Tuning a minibinder against alpha-ribazole phosphatase

The starting design is a 79-residue minibinder that lays its strands and neighbouring loops against alpha-ribazole phosphatase from Flammeovirga. All structures and outcomes here come from computer prediction, and real binding may differ.

Target sequence: MEIYIARHTKVAIKKGICYGQSNVELASTFKKDITTVLTKLPTDVDIVFSSPLRRCTLLAEKLSTQYSTDNRLLECNFGDWELIAWNDIPRNQLDKWGNDFINQKPPNGEALKDINERVISFIEELIKYDVDKVVIITHATVLRIFHQHFNKYPLGKIFDLKVDYGEVIKVINTK

Starting design: MTKKKRAARKEELRLQLLDLFKDDPEAHVFELPTPADEVEDSDKDNGLAYFVVMTIDDNGDPRLAPWMAYPDGTFERLN

The predicted pose of the binder on its target:
């Protein structure tokens, strides 16, 4: 199985705002941005899955009229920090989280280990499909977890992967 | 080195790494657990540390870059 994982295109949010699972709009350039991402994806896709957030489903709609959404593909829940500037987050909270973000979570949010658990659950179901090519439309953290899981390196190193808006990676599940 | 001395050295390294980004007021430096199987045991004992540097780009997107800090005060970006 060939699995293509794409991050949604650029969002229309004020610079430096944490947004997580908040349903923010795409940039005004989104039609051009989506067209560019489509050139990085295969044309003979068997299944399309998407995060349910609109910034992902707008891209998924261009690939398939029959795409499926899955909540396990959502971005990190940043909880009380959502829609607050990163620089305005209380420093003691940000430092506590940043010093152990695998296990620590934003207030009313989720830790990296929680995101990893739900993404692995999705992957374990995905690899049971008898199909050749799958496209996953999702977010930066989820894309990094796919890359880490299939390349078998420590979860704490997922930030070694640069992930831009419209980034596409390919991983292979061999059976 | 004691656990307390290792923690103090790692915080010193974190502040030195943050100073490399002094021209970016939105930069943040976070320490991560050090991978056990990729480094020399003497470096681990002397306060080798892994960091993530978070910056905000011109579009407001957080960028996360991993860094390794060696006990001698040298730094290596890992991507």
């Amino acid at each position: 199985m060939e699995i293509y994982i794409a991050r949604h295109t650029k969002v229309a949010i004020k610079k430096g705002i944490c947004y997580g699972q908040s349903n923010v709009e795409l940039a005004s350039t989104f039609k051009k941005d989506i067209t560019t991402v489509l050139t990085k994806l295969p044309t003979d896709v068997d299944i399309v899955f998407s995060s349910p957030l609109r910034r992902c489903t707008l891209l998924a709609e261009k690939l398939s009229t029959q795409y499926s959404t899955d909540n396990r593909l959502l971005e990190c829940n940043f909880g009380d920090w959502e829609l607050i500037a990163w620089n305005d987050i209380p420093r003691n909270q940000l430092d506590k989280w940043g010093n152990d973000f695998i296990n620590q979570k934003p207030p009313n949010g989720e830790a990296l280990k929680d995101i990893n658990e739900r993404v692995i659950s999705f992957i374990e179901e995905l690899i049971k499909y008898d199909v050749d090519k799958v496209v996953i439309i999702t977010h930066a953290t989820v894309l990094r977890i796919f890359h880490q899981h299939f390349n078998k390196y420590p979860l704490g190193k997922i930030f070694d992967l640069k992930v831009d808006y419209g980034e596409v990676i390919k991983v292979i599940n061999t059976k | 080195m004691t656990k307390k001395k290792r923690a103090a050295r790692k915080e010193e390294l974190r502040l030195q790494l943050l100073d490399l980004f002094k021209d970016d007021p939105e930069a943040h430096v976070f320490e991560l657990p050090t991978p056990a199987d990729e480094v020399e045991d003497s470096d681990k004992d002397n306060g080798l540390a892994y960091f993530v540097v978070m910056t905000i780009d011109d579009n407001g997107d957080p960028r996360l870059a991993p860094w390794m800090a060696y006990p001698d005060g040298t730094f290596e970006r890992l991507n």

The binder's first strand places H28 and F30 against the target's helical L94, with F30 also reaching W97 and G98. On the second strand, M54 and I56 rest on the target's W86. On the third, D61 forms a salt bridge with the target's R7, while L64 and P66 cover the target's F159. Each round makes one replacement in the current lead, the best design so far.

1. What does M54I do on the second strand? The design is predicted to bind more weakly. Methionine packs against the target's W86, whereas isoleucine leaves the binder without a reliable pose. A side chain that branches next to the backbone may be too stiff for this spot.

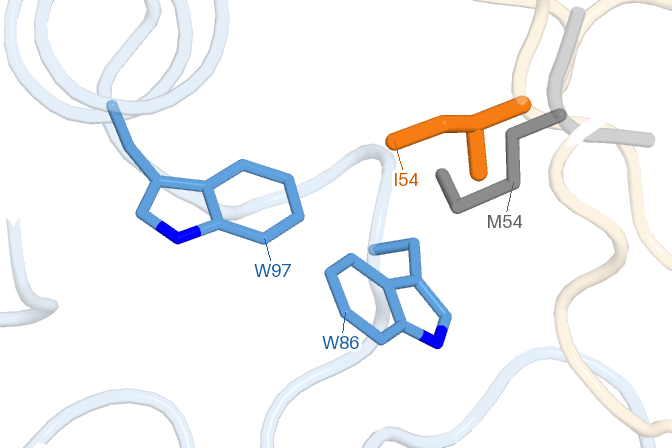
M54I near the target's W86 and W97, with the old side chain gray, the new one orange and target residues blue. Here and below, any dashes link polar atoms that lie close in one sampled model; the description keeps to bonds found in a majority of the models.

2. How does the bulky loop replacement P35W fare? Predicted binding is about the same. Proline rests on the target's K157, but tryptophan finds no lasting partner. The binder shifts and its N59 gains hydrogen bonds to the target's D164 and Y165, which may offset the loss.

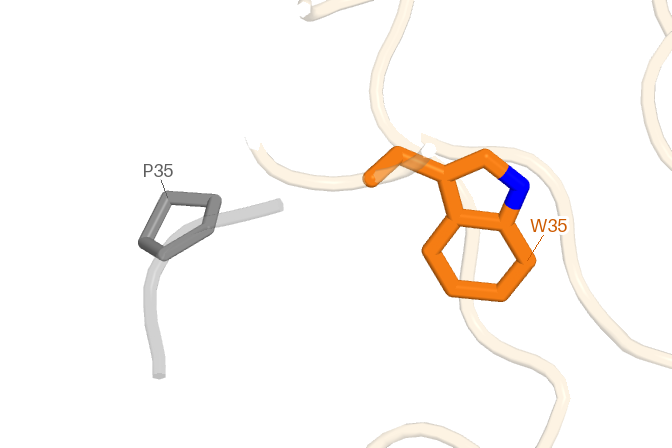
P35W, with the old binder laid onto the new pose.

3. What happens with G60L on the third strand? The prediction hardly moves. Glycine's backbone hydrogen bond to the target's G16 disappears, and leucine only grazes the target's Y165. A new salt bridge from binder D58 to target K15 perhaps compensates.

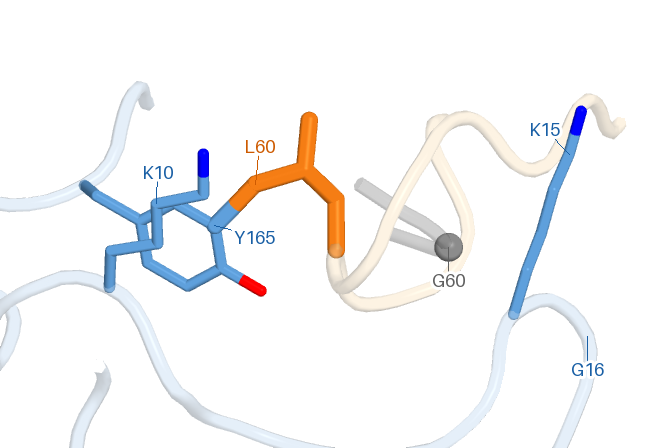
G60L near the target's K10, K15, G16 and Y165.

4. Does trimming a side chain with I56V matter? It is predicted to bind about as tightly. Valine keeps isoleucine's contact with the target's K15 and touches G16 in place of W86, so reaching the tryptophan from here seems dispensable.

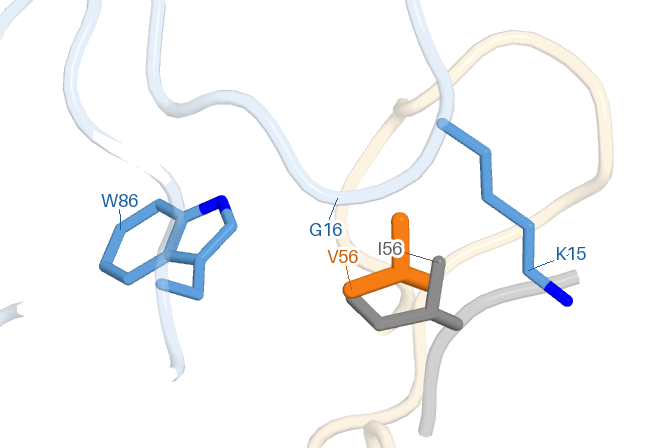
I56V with the target's K15, G16 and W86.

5. What comes of lengthening a loop acid with D58E? Expected binding stays level. Aspartate just brushes the target's K15, while glutamate forms a salt bridge with K162 but also nears the like-charged D164. Binder E38 loses its salt bridge to target K157, so gains and losses may cancel.

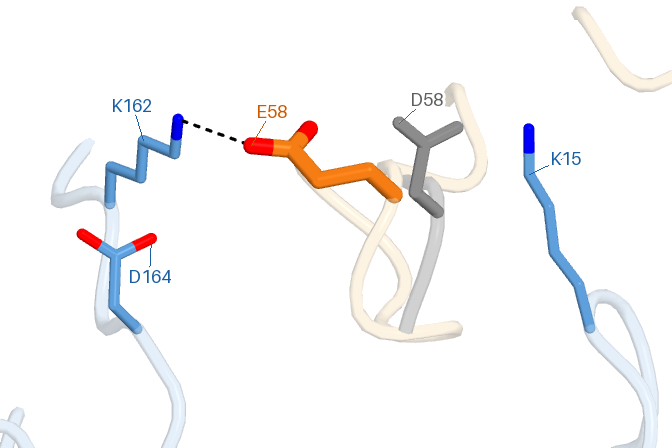
D58E with the target's K15, K162 and D164, the old binder laid onto the new pose.

6. Where does L64S take the third strand? It is predicted to bind more weakly. Leucine lies against the target's F159, and with serine no dependable pose emerges. A small polar group is probably a poor cover for that aromatic ring.

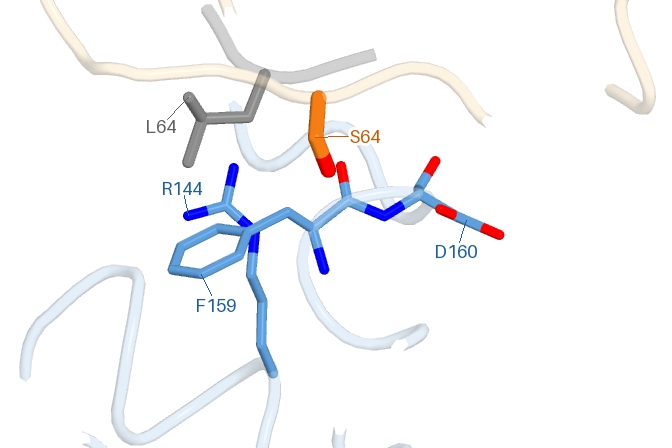
L64S near the target's R144, F159 and D160.

7. What about D61Y on the same strand? Weaker binding is predicted. Aspartate pairs with the target's R7 and hydrogen-bonds to Y165, whereas the tyrosine version cannot be placed with confidence. Losing the negative charge is a likely cause, though the added bulk could also matter.

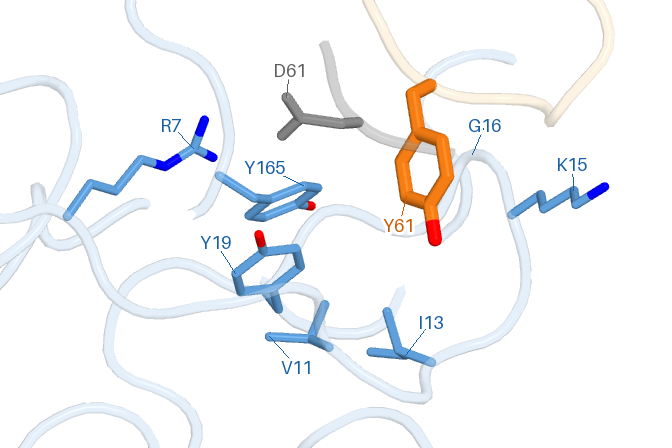
D61Y among target residues including R7, Y19 and Y165.

8. How does the polar replacement I56Q compare? Predicted binding is essentially unchanged. Isoleucine's packing on the target's K15 and W86 gives way to glancing contacts with these and with G16 and N87. As with valine, the position appears forgiving.

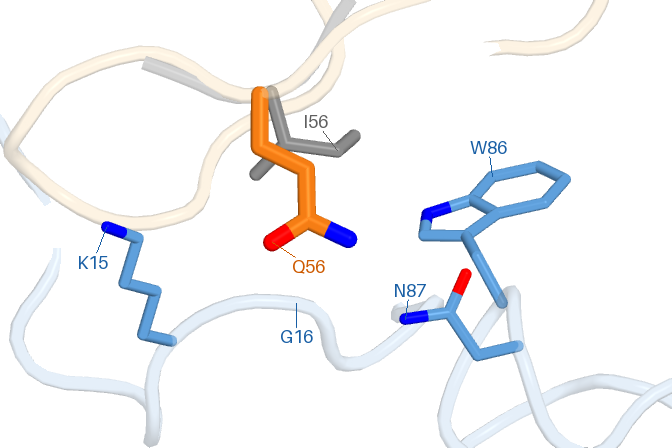
I56Q beside the target's K15, G16, W86 and N87.

9. What does an aromatic ring bring in M54Y? This design is predicted to bind more weakly. Methionine's fit against the target's W86 is replaced by an uncertain pose. Tyrosine and isoleucine are both less pliable than methionine, which suggests that shape matters here.

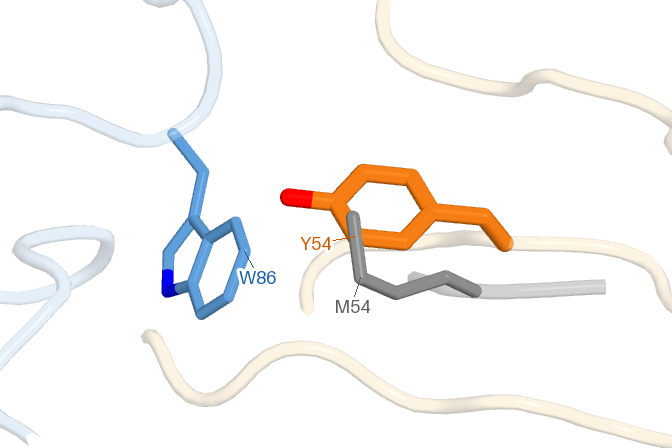
M54Y next to the target's W86.

10. Does removing a charge with D58N register? There is little change in predicted binding. Both side chains merely skim the target's K15, so this loop charge seems to contribute little.

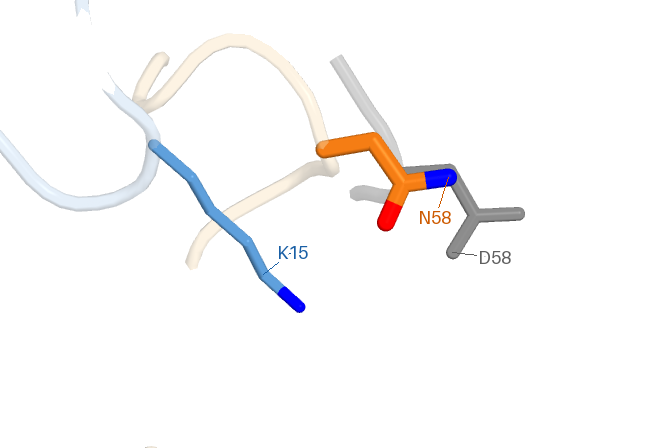
D58N next to the target's K15.

11. What follows from the charge reversal E31K? The design is predicted to bind more tightly and becomes the current lead. In this loop, glutamate only brushes the target's G98, N99 and D100. With lysine, the binder shifts, a backbone hydrogen bond forms to target N99, and binder M54 reaches target W97, although binder L32 leaves target F101. Swapping an acid for a base near the target's D100 may help.

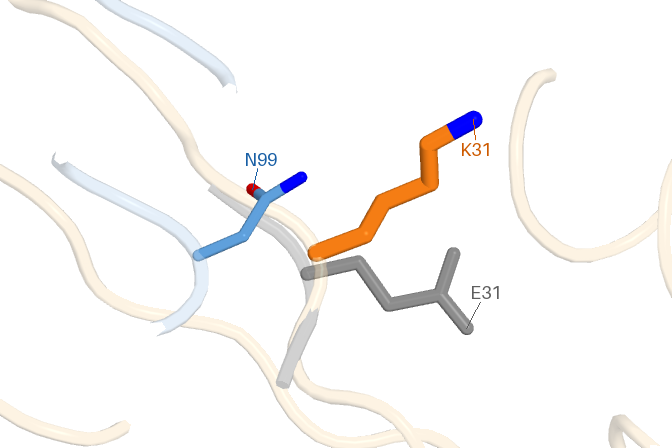
E31K by the target's N99, with the old binder laid onto the new pose.

12. How does N59E affect this new lead? It is predicted to bind about equally well. Asparagine hydrogen-bonds to the target's D164, while glutamate puts a like charge beside it. Packing on the target's D164 and Y165 and a backbone hydrogen bond to Y165 survive, perhaps explaining the tolerance.

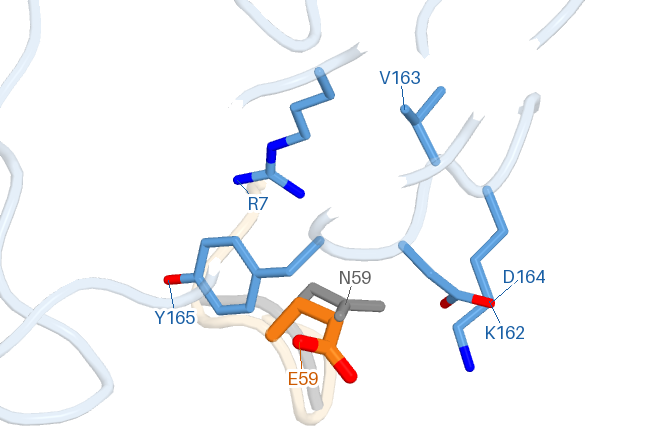
N59E near target residues including K162, D164 and Y165.

13. What is the effect of R63L on the third strand? The binder is predicted to bind more weakly. Despite lying near the target's like-charged R144, arginine forms a salt bridge with D160 and hydrogen bonds to the backbone of F159 and D160. Leucine can supply neither and holds no consistent contact as the pose shifts, which probably accounts for the drop.

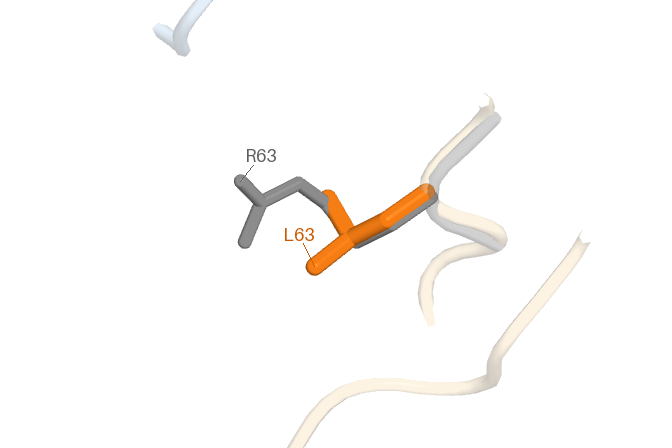
R63L, with the old binder laid onto the new pose.

14. What does L32T do in the loop after the first strand? Tighter binding is predicted, making this the current lead, with K31 retained. Leucine scarcely meets the target's N99, whereas threonine hydrogen-bonds to the backbone of G98 and packs on F101. Having both a hydroxyl and a methyl group seems to suit this mixed surface. The pose also shifts, returning binder P35 to target K157.

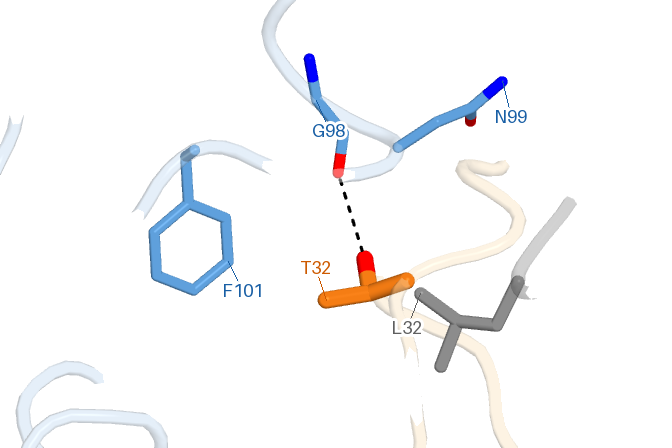
L32T with the target's G98, N99 and F101.

15. How does the neutral replacement K31Q do? It is predicted to bind more weakly. The backbone hydrogen bond to the target's N99 remains, so the contacts do not explain the decline. Lysine's advantage over both glutamate and glutamine hints that positive charge helps.

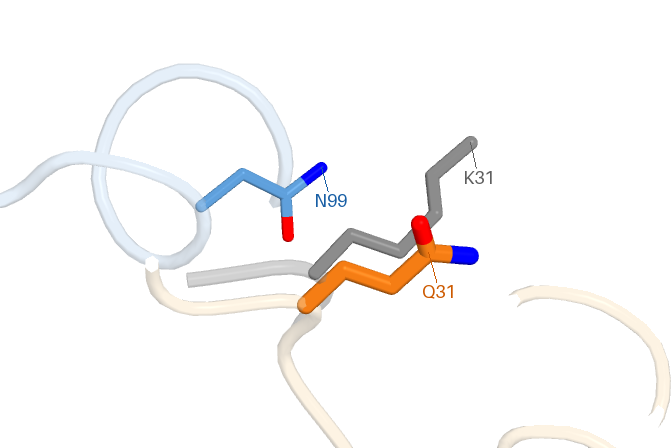
K31Q beside the target's N99.

16. What results from M54L, a replacement of similar size? The design is predicted to bind far more weakly. Methionine spans the target's W86 and L94, but leucine keeps only L94. Binder T32 also loses its hold on target G98 and F101, and binder P35 leaves target K157. Together with isoleucine and tyrosine, this points to a need for methionine's slim, flexible chain.

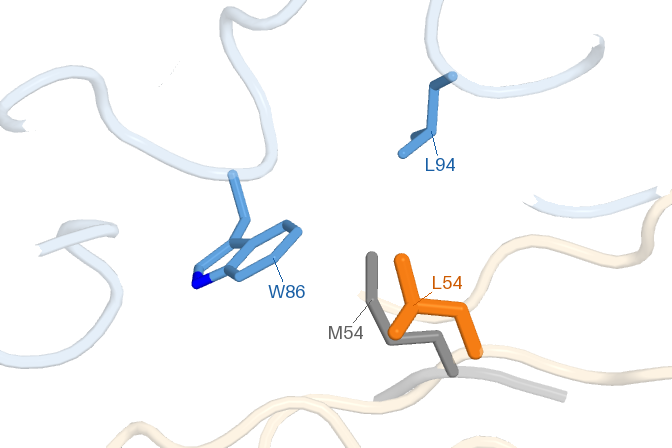
M54L with the target's W86 and L94.

17. What changes with P62M on the third strand? It is predicted to bind more tightly and takes over as the current lead. Both residues pack on the target's W86, but now binder L64 also reaches target F101 and binder N79 meets target K162. Removing proline's rigid ring may let the strand settle more closely.

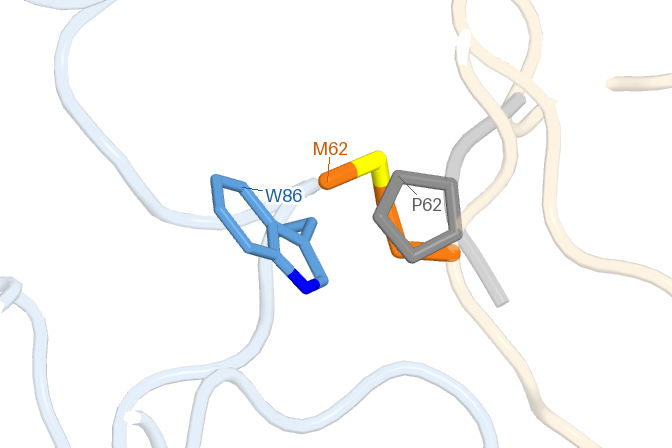
P62M against the target's W86.

The best design overall carries E31K+L32T+P62M. It is predicted to bind far more tightly than the starting design, and its modelled interface is confident.

Final design: MTKKKRAARKEELRLQLLDLFKDDPEAHVFKTPTPADEVEDSDKDNGLAYFVVMTIDDNGDMRLAPWMAYPDGTFERLN

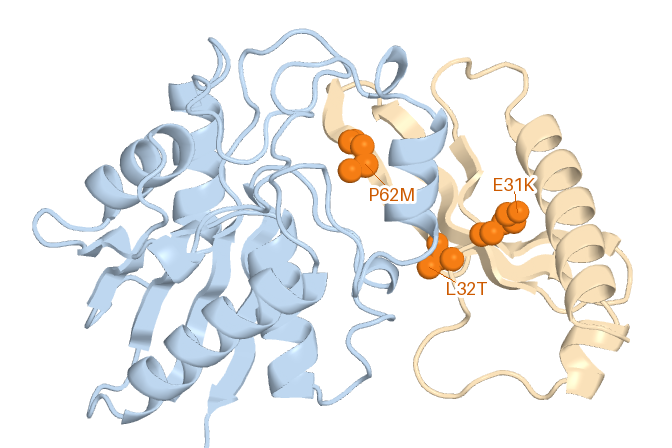
The final complex, with the target pale blue, the binder pale orange and side chains that differ from the start as orange spheres.

For this target, the predictions favor hydrophobic cover over its aromatic residues: binder M54 and M62 on target W86, and binder L64 on target F159 and F101. Binder F30 and P66, never varied here, extend that cover to target W97 and F159 respectively.

They also favor particular polar partners: an acid at binder position 61 for target R7, arginine at 63 for the backbone and acids of the target's D160 to D164 stretch, lysine at 31 beside target N99, and threonine at 32 for target G98 and F101. Binder positions 35, 56, 58, 59 and 60 tolerate the replacements tried, without predicted gain. The predictions argue against branched or aromatic side chains at binder position 54, a small polar one at 64, and giving up the charged residues at 31, 61 or 63.